Nanobody substitutions at the FliS interface

The target is the flagellar secretion chaperone FliS from Bacillales: MQNAIQQQYLKVQVETASPGELTLLLYQGMVKSLLLAKSQFAQGNFEAMNESLHKVRAIISELIITLNMDYPIANDLRQLYEFYNRYIAEFMIKRKESMLDDVLEFARGLAETWKKAISSLKTGEQHG

The starting nanobody, numbered sequentially along the chain: QVQLQESGGGLVQPGGSLRLSCAASGDTSNIRVVGWYRQAPGHQRELVAVKISSVLEFYTESVKGRFTISRDNARKMVYLQMNSLKPEDTAVYYCNARPYDQGKLLGPTPEYWGQGTQVTVSS

Backbone model:
Amino acid sequence: MQNAIQQQYLKVQVETASPGELTLLLYQGMVKSLLLAKSQFAQGNFEAMNESLHKVRAIISELIITLNMDYPIANDLRQLYEFYNRYIAEFMIKRKESMLDDVLEFARGLAETWKKAISSLKTGEQHG
Amino acid sequence: QVQLQESGGGLVQPGGSLRLSCAASGDTSNIRVVGWYRQAPGHQRELVAVKISSVLEFYTESVKGRFTISRDNARKMVYLQMNSLKPEDTAVYYCNARPYDQGKLLGPTPEYWGQGTQVTVSS
């Protein structure tokens, strides 16, 4: 029941998503896969954890590829994406839990900041 | 400019399978979101499946577990594998493609549509 309602909400977002909302969906996908990886790490299921982390790295690679370098903050974002992509690979070898927490906080920060930015623009656009 | 052409539709019995293909031509370098939509007579066009690059996929609930969207960038192809087909899957299926530009927050993006391919599942 809860998953069905969440899936319907995601369907509507994808159908009508602006470019900013597509970026938010990617950040939220990272958070979801990192939470799953954290649970799998706690259970000692390292093979499944690595699969979840490979998905996170694929999302980061997509963010790097789709980044438009004409935007003022693009170089800073690219450096962050490249750093955390390598940092996840290092975590998969070292398995130091604090590194996984660092990546999760990075992904949550991106999602929260981007969500607020989109909400601010929509509120201003509605009131005109 | 991107042009899309669907193929692979046809008549199939309930429980059967079909694989739809969508050939893209033109400059597809910025196409990152691909999808399949369907429209039955007297109904609005509805989302069937969407794929954001290689990383996120979404399916409408009625097809989850039965349909799989995939993409071959080298061949400029998008596919929809449809298994365990039901009469309620009967529709015209449309391929859709959109660019994605990270950093753009609002405003329209161009999207491209094919002309559709008919899928008929006999009852």
């Amino acid at each position: 029941m809860q998953n069905a309602i969440q899936q319907q909400y995601l369907k509507v977002q994808v159908e009508t998503a602006s470019p900013g909302e597509l970026t938010l969906l990617l950040y939220q996908g990272m958070v979801k896969s990192l939470l799953l990886a954290k649970s799998q790490f706690a259970q000692g299921n390292f093979e499944a954890m690595n699969e979840s982390l490979h998905k996170v790295r694929a999302i980061i690679s997509e963010l790097i590829i789709t980044l438009n370098m004409d935007y003022p903050i693009a170089n800073d974002l690219r450096q962050l994406y490249e750093f955390y992509n390598r940092y996840i690979a290092e975590f998969m070898i070292k398995r130091k839990e604090s590194m996984l927490d660092d990546v999760l906080e990075f992904a949550r920060g991106l999602a929260e900041t981007w969500k607020k930015a989109i909400s601010s623009l929509k509120t201003g656009e509605q009131h005109g | 400019q991107v042009q899309l052409q669907e193929s692979g539709g046809g008549l199939v019995q309930p429980g059967g399978s079909l694989r739809l293909s969508c050939a893209a031509s033109g400059d597809t370098s910025n196409i990152r979101v691909v999808g399949w939509y369907r429209q039955a007579p007297g109904h609005q066009r509805e989302l069937v499946a969407v794929k954001i690059s290689s990383v996120l996929e979404f399916y409408t609930e009625s097809v989850k577990g039965r349909f799989t969207i995939s993409r071959d960038n080298a061949r400029k192809m998008v596919y929809l594998q449809m298994n365990s087909l039901k009469p309620e899957d009967t529709a015209v299926y449309y391929c859709n493609a959109r660019p994605y530009d990270q950093g753009k927050l609002l405003g329209p993006t161009p999207e491209y549509w094919g002309q559709g391919t008919q899928v008929t599942v006999s009852s």

All structures and binding changes here are computed predictions, not experimental observations.

D101A+G103S seems to diminish predicted affinity. In the binder's CDR3, Asp101 hydrogen-bonds to target Asn68, while Gly103 only grazes the surface. Alanine cannot make that side-chain bond, which may matter, but the mutant has no reliable pose and neither substitution can be singled out.

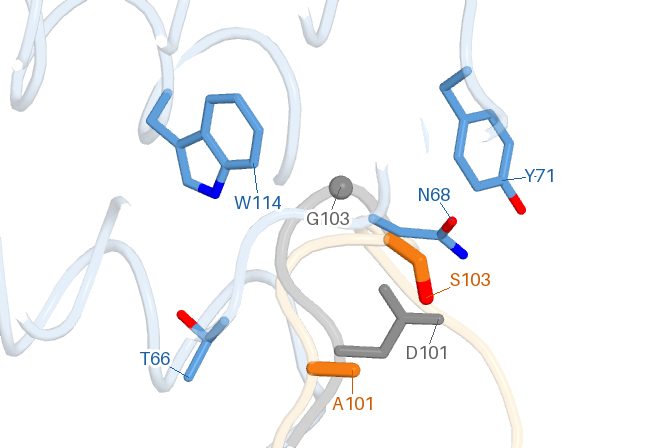
D101A+G103S near target Asn68, Tyr71 and Trp114, with old side chains gray, new ones orange and target residues blue. In every panel, a dashed line is a polar contact in that particular model; the description keeps to bonds found in a majority of the models.

If R32L+G103L is tested, it is expected to come out level with the parent sequence. CDR1 gives up the salt bridge from Arg32 to target Glu62, while Leu103 settles against target Leu67, Tyr71, Ile73, Ala74 and Trp114. A hydrophobic gain may be offsetting an electrostatic loss. Neither substitution is kept.

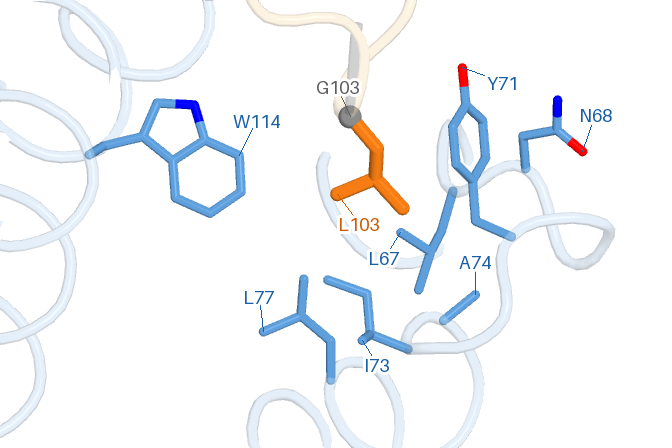
G103L beside target Leu67, Tyr71, Ile73 and Trp114.

The F58L mutant's modelled affinity probably rises above the parent's. In CDR2, Phe58 rests on target Leu10, whereas Leu58 lies against target Leu25, which binder Ile52 now reaches too. The smaller, branched side chain appears to suit this nonpolar helix face. F58L joins the parent sequence.

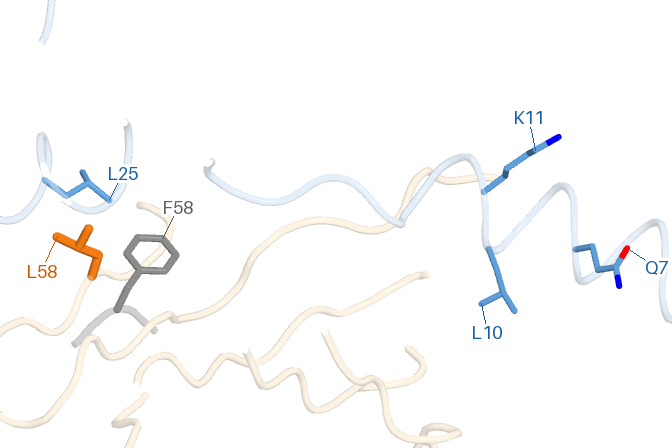
F58L with target Leu10 and Leu25.

There is reason to expect that L106P+G107A makes binding much weaker. In CDR3, Leu106 leans on target Leu121 and Lys122, and Gly107 skims target Pro19. Both substitutions restrict the backbone and could distort the loop, though the mutant gives no dependable pose to check.

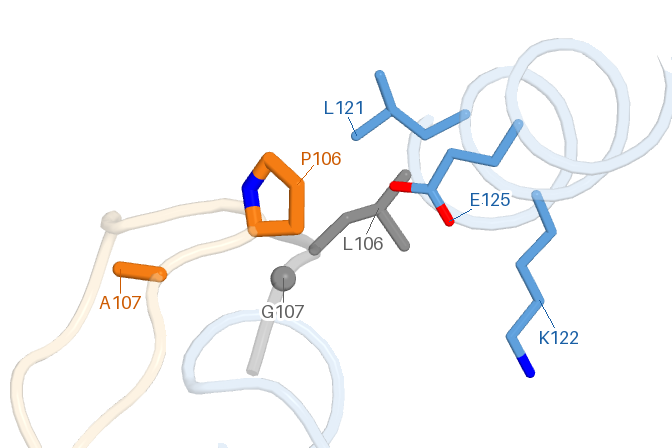
L106P+G107A near target Leu121, Lys122 and Glu125.

If S53R+L58G is introduced, the predicted verdict for binding is impairment. In CDR2, Arg53 still touches target Glu62 but loses serine's hydrogen bond and forms no salt bridge despite its charge. Gly58 has no side chain to offer target Leu25, and binder Ile52 loses that contact too. Either loss could be responsible.

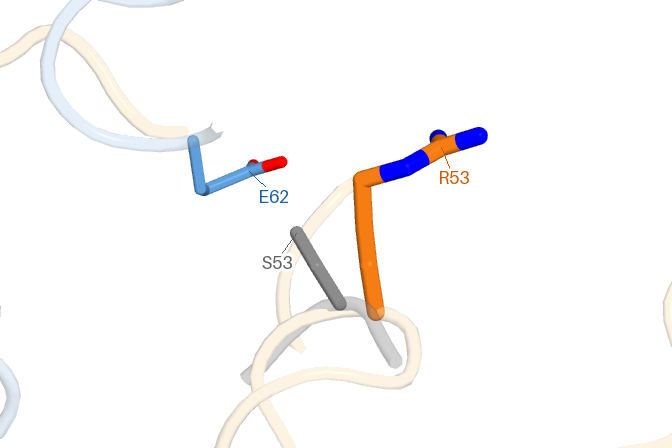
S53R next to target Glu62.

All told, the I52R+Y100F mutant is predicted to bind far more weakly. Binder Ile52 sits on target Leu22, Leu25 and Leu26, an awkward place for a charge. Tyr100 in CDR3 hydrogen-bonds to target Thr23, and phenylalanine lacks its hydroxyl. With no trustworthy pose, both explanations remain guesses.

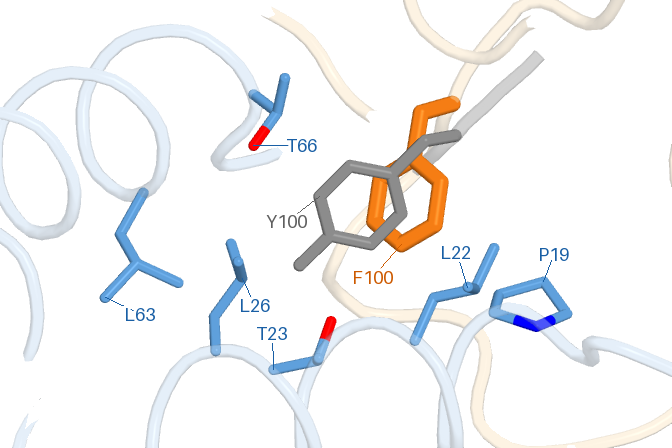
Y100F among target Leu22, Thr23, Leu26 and Thr66.

R98N+K104H seems to diminish computed affinity sharply. In CDR3, Arg98 hydrogen-bonds to the backbone of target Ala17, which asparagine may be too short to reach. Binder Lys104 rests on target Pro19 and pairs backbones with Gly20. The mutant cannot be placed with confidence, so the cause is unresolved.

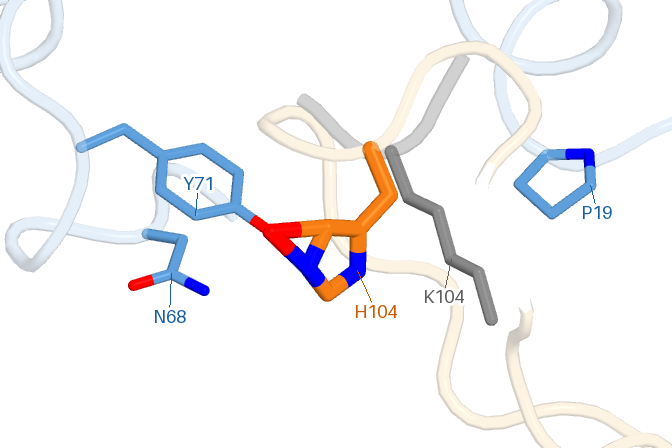
K104H with target Pro19, Asn68 and Tyr71.

If R32Y+G103L is tested, it should come out far behind the parent sequence in predicted binding. No convincing pose emerges. Tyrosine removes the salt bridge to target Glu62, but so does leucine in the roughly neutral R32L+G103L. The bulky ring is therefore a suspect, although the parents also differ at position 58.

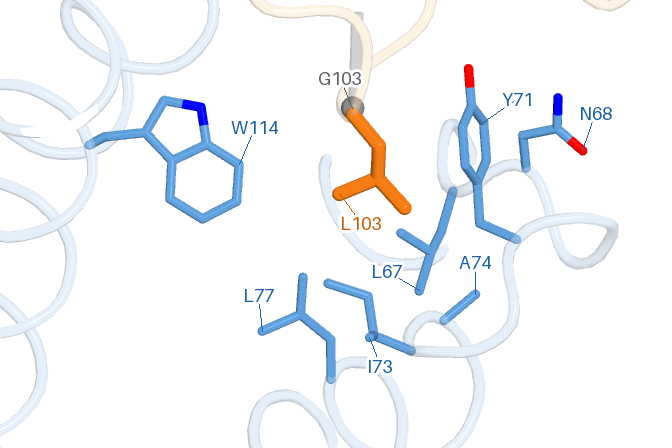
G103L near target Leu67, Tyr71, Leu77 and Trp114.

The Q102R+E111L mutant's modelled affinity probably sinks far below the parent's. In CDR3, Gln102 nestles among target Thr23, Leu63, Thr66, Leu67 and Tyr81, hydrogen-bonding to Tyr81 and the Leu63 backbone. Binder Glu111 hardly meets the target. A long, charged arginine in that snug site is the likelier problem, but the substitutions are not separated and the pose is uncertain.

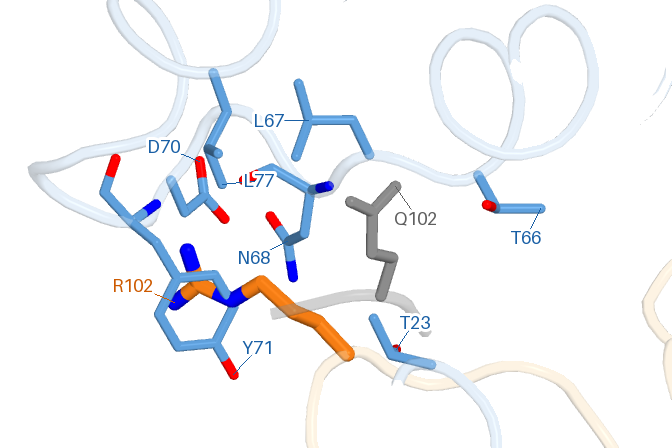
Q102R laid onto the earlier design's pose, near target Thr23, Thr66, Leu67 and Leu77.

There is reason to expect that G103D makes binding neither stronger nor weaker. Asp103 reaches target Leu67, Asn68 and Tyr71 and hydrogen-bonds to the Asn68 backbone. Meanwhile, packing on target Thr23 and Leu25 thins out. Those losses, or the cost of stripping water from a carboxylate, may cancel the gain. The parent keeps its glycine.

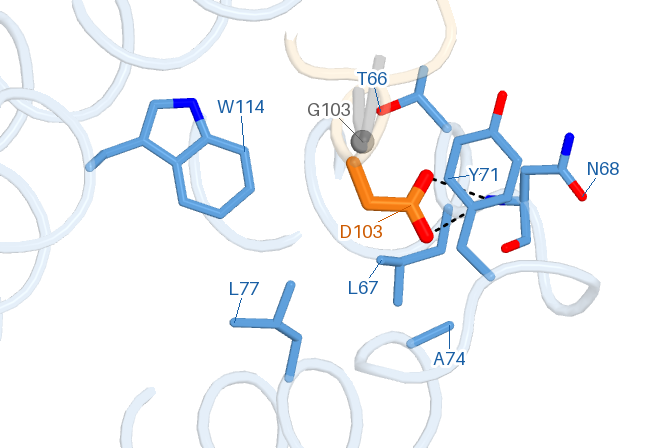
G103D beside target Leu67, Asn68 and Tyr71.

If I52Q+Y100H is introduced, the predicted verdict is improvement. Binder Gln52 trades the target's leucines for a hydrogen bond to Glu62. His100 keeps the hydrogen bond to target Thr23, leaves Leu26 and gains Pro19. Elsewhere, binder Asp101 bonds to target Tyr71, and binder Tyr37 to the target Thr16 backbone. Well-placed polar groups seem to repay the lost packing, though the credit belongs to the pair. Both are carried forward.

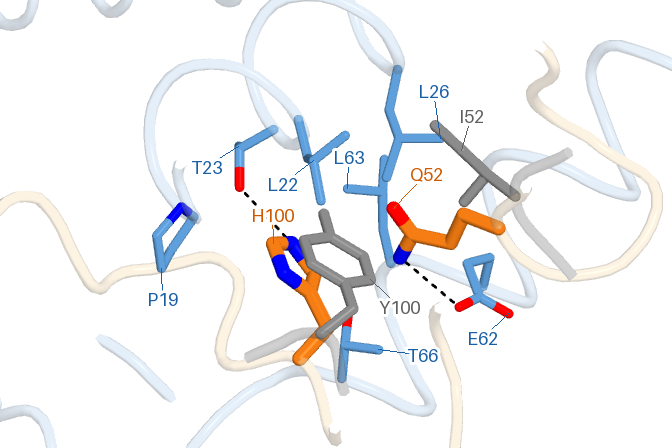
I52Q+Y100H with target Pro19, Leu22, Thr23 and Glu62.

All told, the S54D+G103L mutant is predicted to bind more strongly. Position 54 in CDR2 makes no lasting target contact as either residue. Leu103 covers target Leu67, Tyr71 and Trp114, a hydrophobic patch that glycine leaves mostly bare. That is the visible gain, although an indirect effect of Asp54 is possible. Both enter the parent sequence.

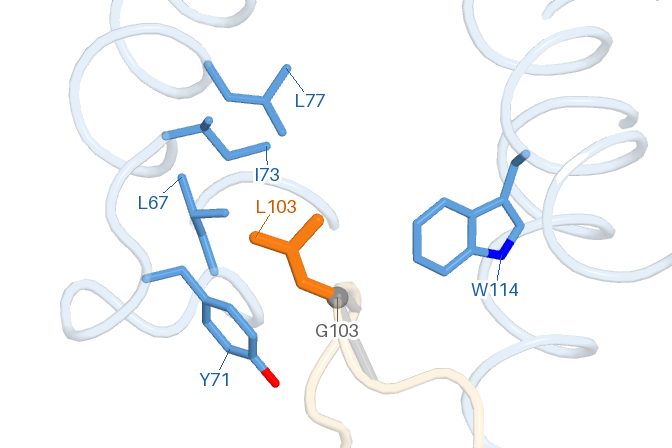
G103L against target Leu67, Tyr71 and Trp114.

Q102F seems to diminish predicted affinity greatly. The ring packs among target Leu63, Leu67, Leu77 and Tyr81, but the hydrogen bonds to Leu63, Thr66 and Tyr81 disappear. Binder Lys104 also loses its backbone bond to target Gly20. Despite its greasy lining, this site apparently needs glutamine's compact, neutral amide, which fits the arginine result too.

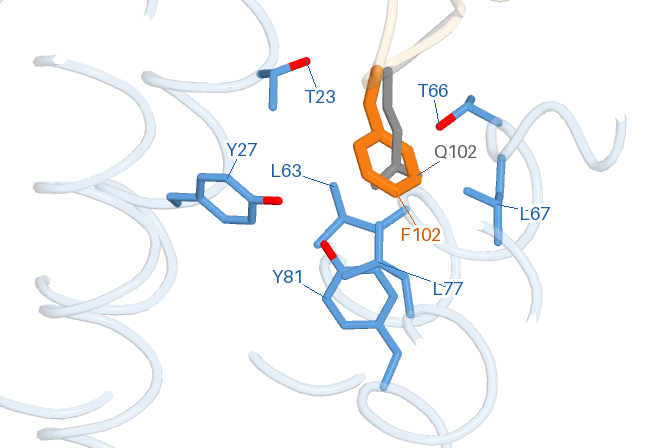
Q102F among target Leu63, Thr66, Leu67 and Tyr81.

If Q52L+R98K is tested, it is expected to come out behind the parent sequence. Binder Leu52 packs on target Leu22 and Leu26 but cannot hydrogen-bond to Glu62. Lys98 preserves the bond to the target Ala17 backbone, while binder Thr109 slips off target Pro19. The missing Glu62 bond is a plausible cause, but lysine may contribute.

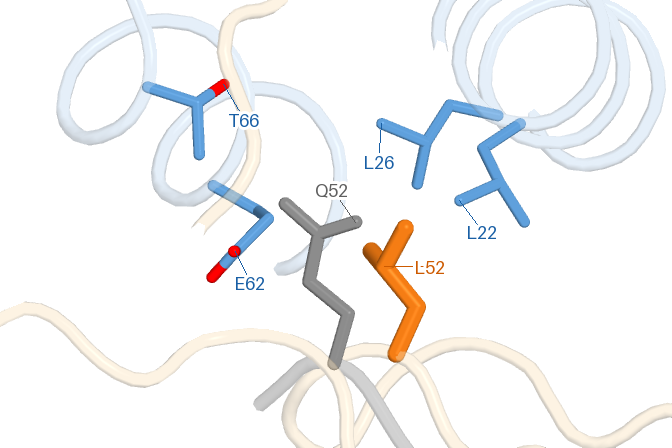
Q52L near target Leu22, Leu26 and Glu62.

The L103D mutant's modelled affinity probably sinks far below the parent's. Asp103 gains a bond to the target Asn68 backbone but abandons Trp114, and binder Asp101 loses its hold on target Tyr71. Since aspartate earlier only matched glycine, the drop plausibly reflects the loss of leucine's nonpolar packing, perhaps worsened by two nearby negative charges.

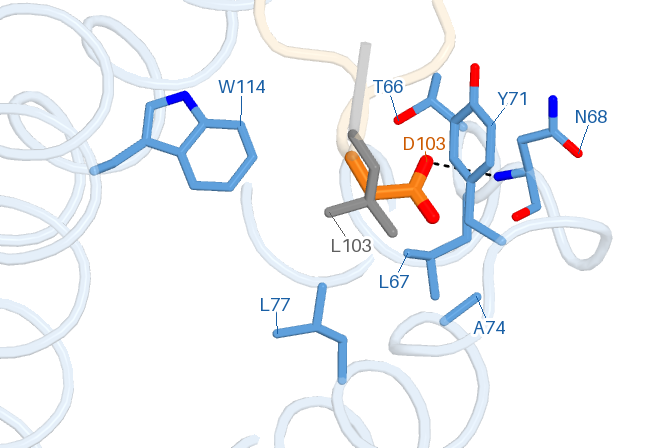
L103D with target Leu67, Asn68, Tyr71 and Trp114.

There is reason to expect that T109G leaves binding about as strong as before. CDR3 gives up threonine's contact with target Pro19, while binder Leu56 picks up target Leu26. The Pro19 contact looks dispensable or easily offset. The substitution is not kept.

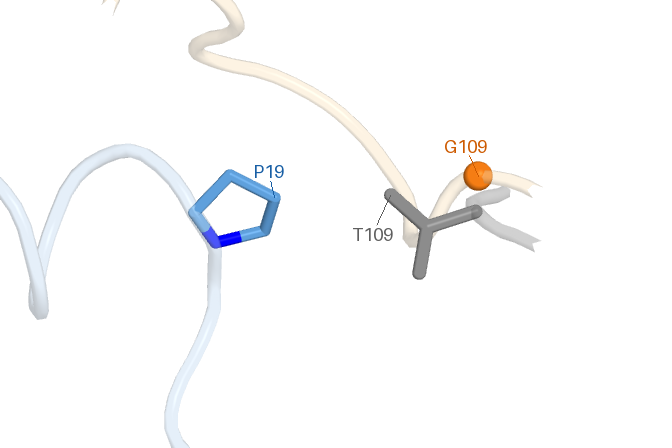
T109G next to target Pro19.

The best design carries I52Q+S54D+F58L+Y100H+G103L. It has a confidently modelled interface and is predicted to bind far better than the starting nanobody: QVQLQESGGGLVQPGGSLRLSCAASGDTSNIRVVGWYRQAPGHQRELVAVKQSDVLELYTESVKGRFTISRDNARKMVYLQMNSLKPEDTAVYYCNARPHDQLKLLGPTPEYWGQGTQVTVSS

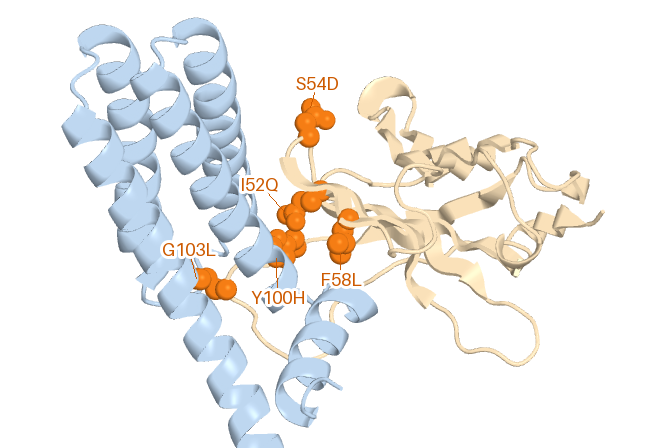
The final complex, with the target pale blue, the binder pale orange and side chains that differ from the start as orange spheres.

Against FliS, the predictions favor a CDR3 with glutamine at 102, bonding to target Leu63, Thr66 and Tyr81, and leucine at 103, covering target Leu67, Tyr71 and Trp114. Around that pair, the favored design has polar side chains at binder positions 98, 100 and 101 for target Ala17, Thr23 and Asn68/Tyr71, and leucines at 105 and 106 against target Leu121. In CDR1 and CDR2, Arg32, Gln52 and Ser53 supply charge and hydrogen bonds to target Glu62, while leucines at 56 and 58 cover target Leu25.

The clearest things to avoid are phenylalanine at 102 and aspartate in place of Leu103. Arginine at 52, 53 or 102, tyrosine at 32 and a stiffened backbone at 106 and 107 also look unfavorable in the predictions, though each appears only alongside another substitution.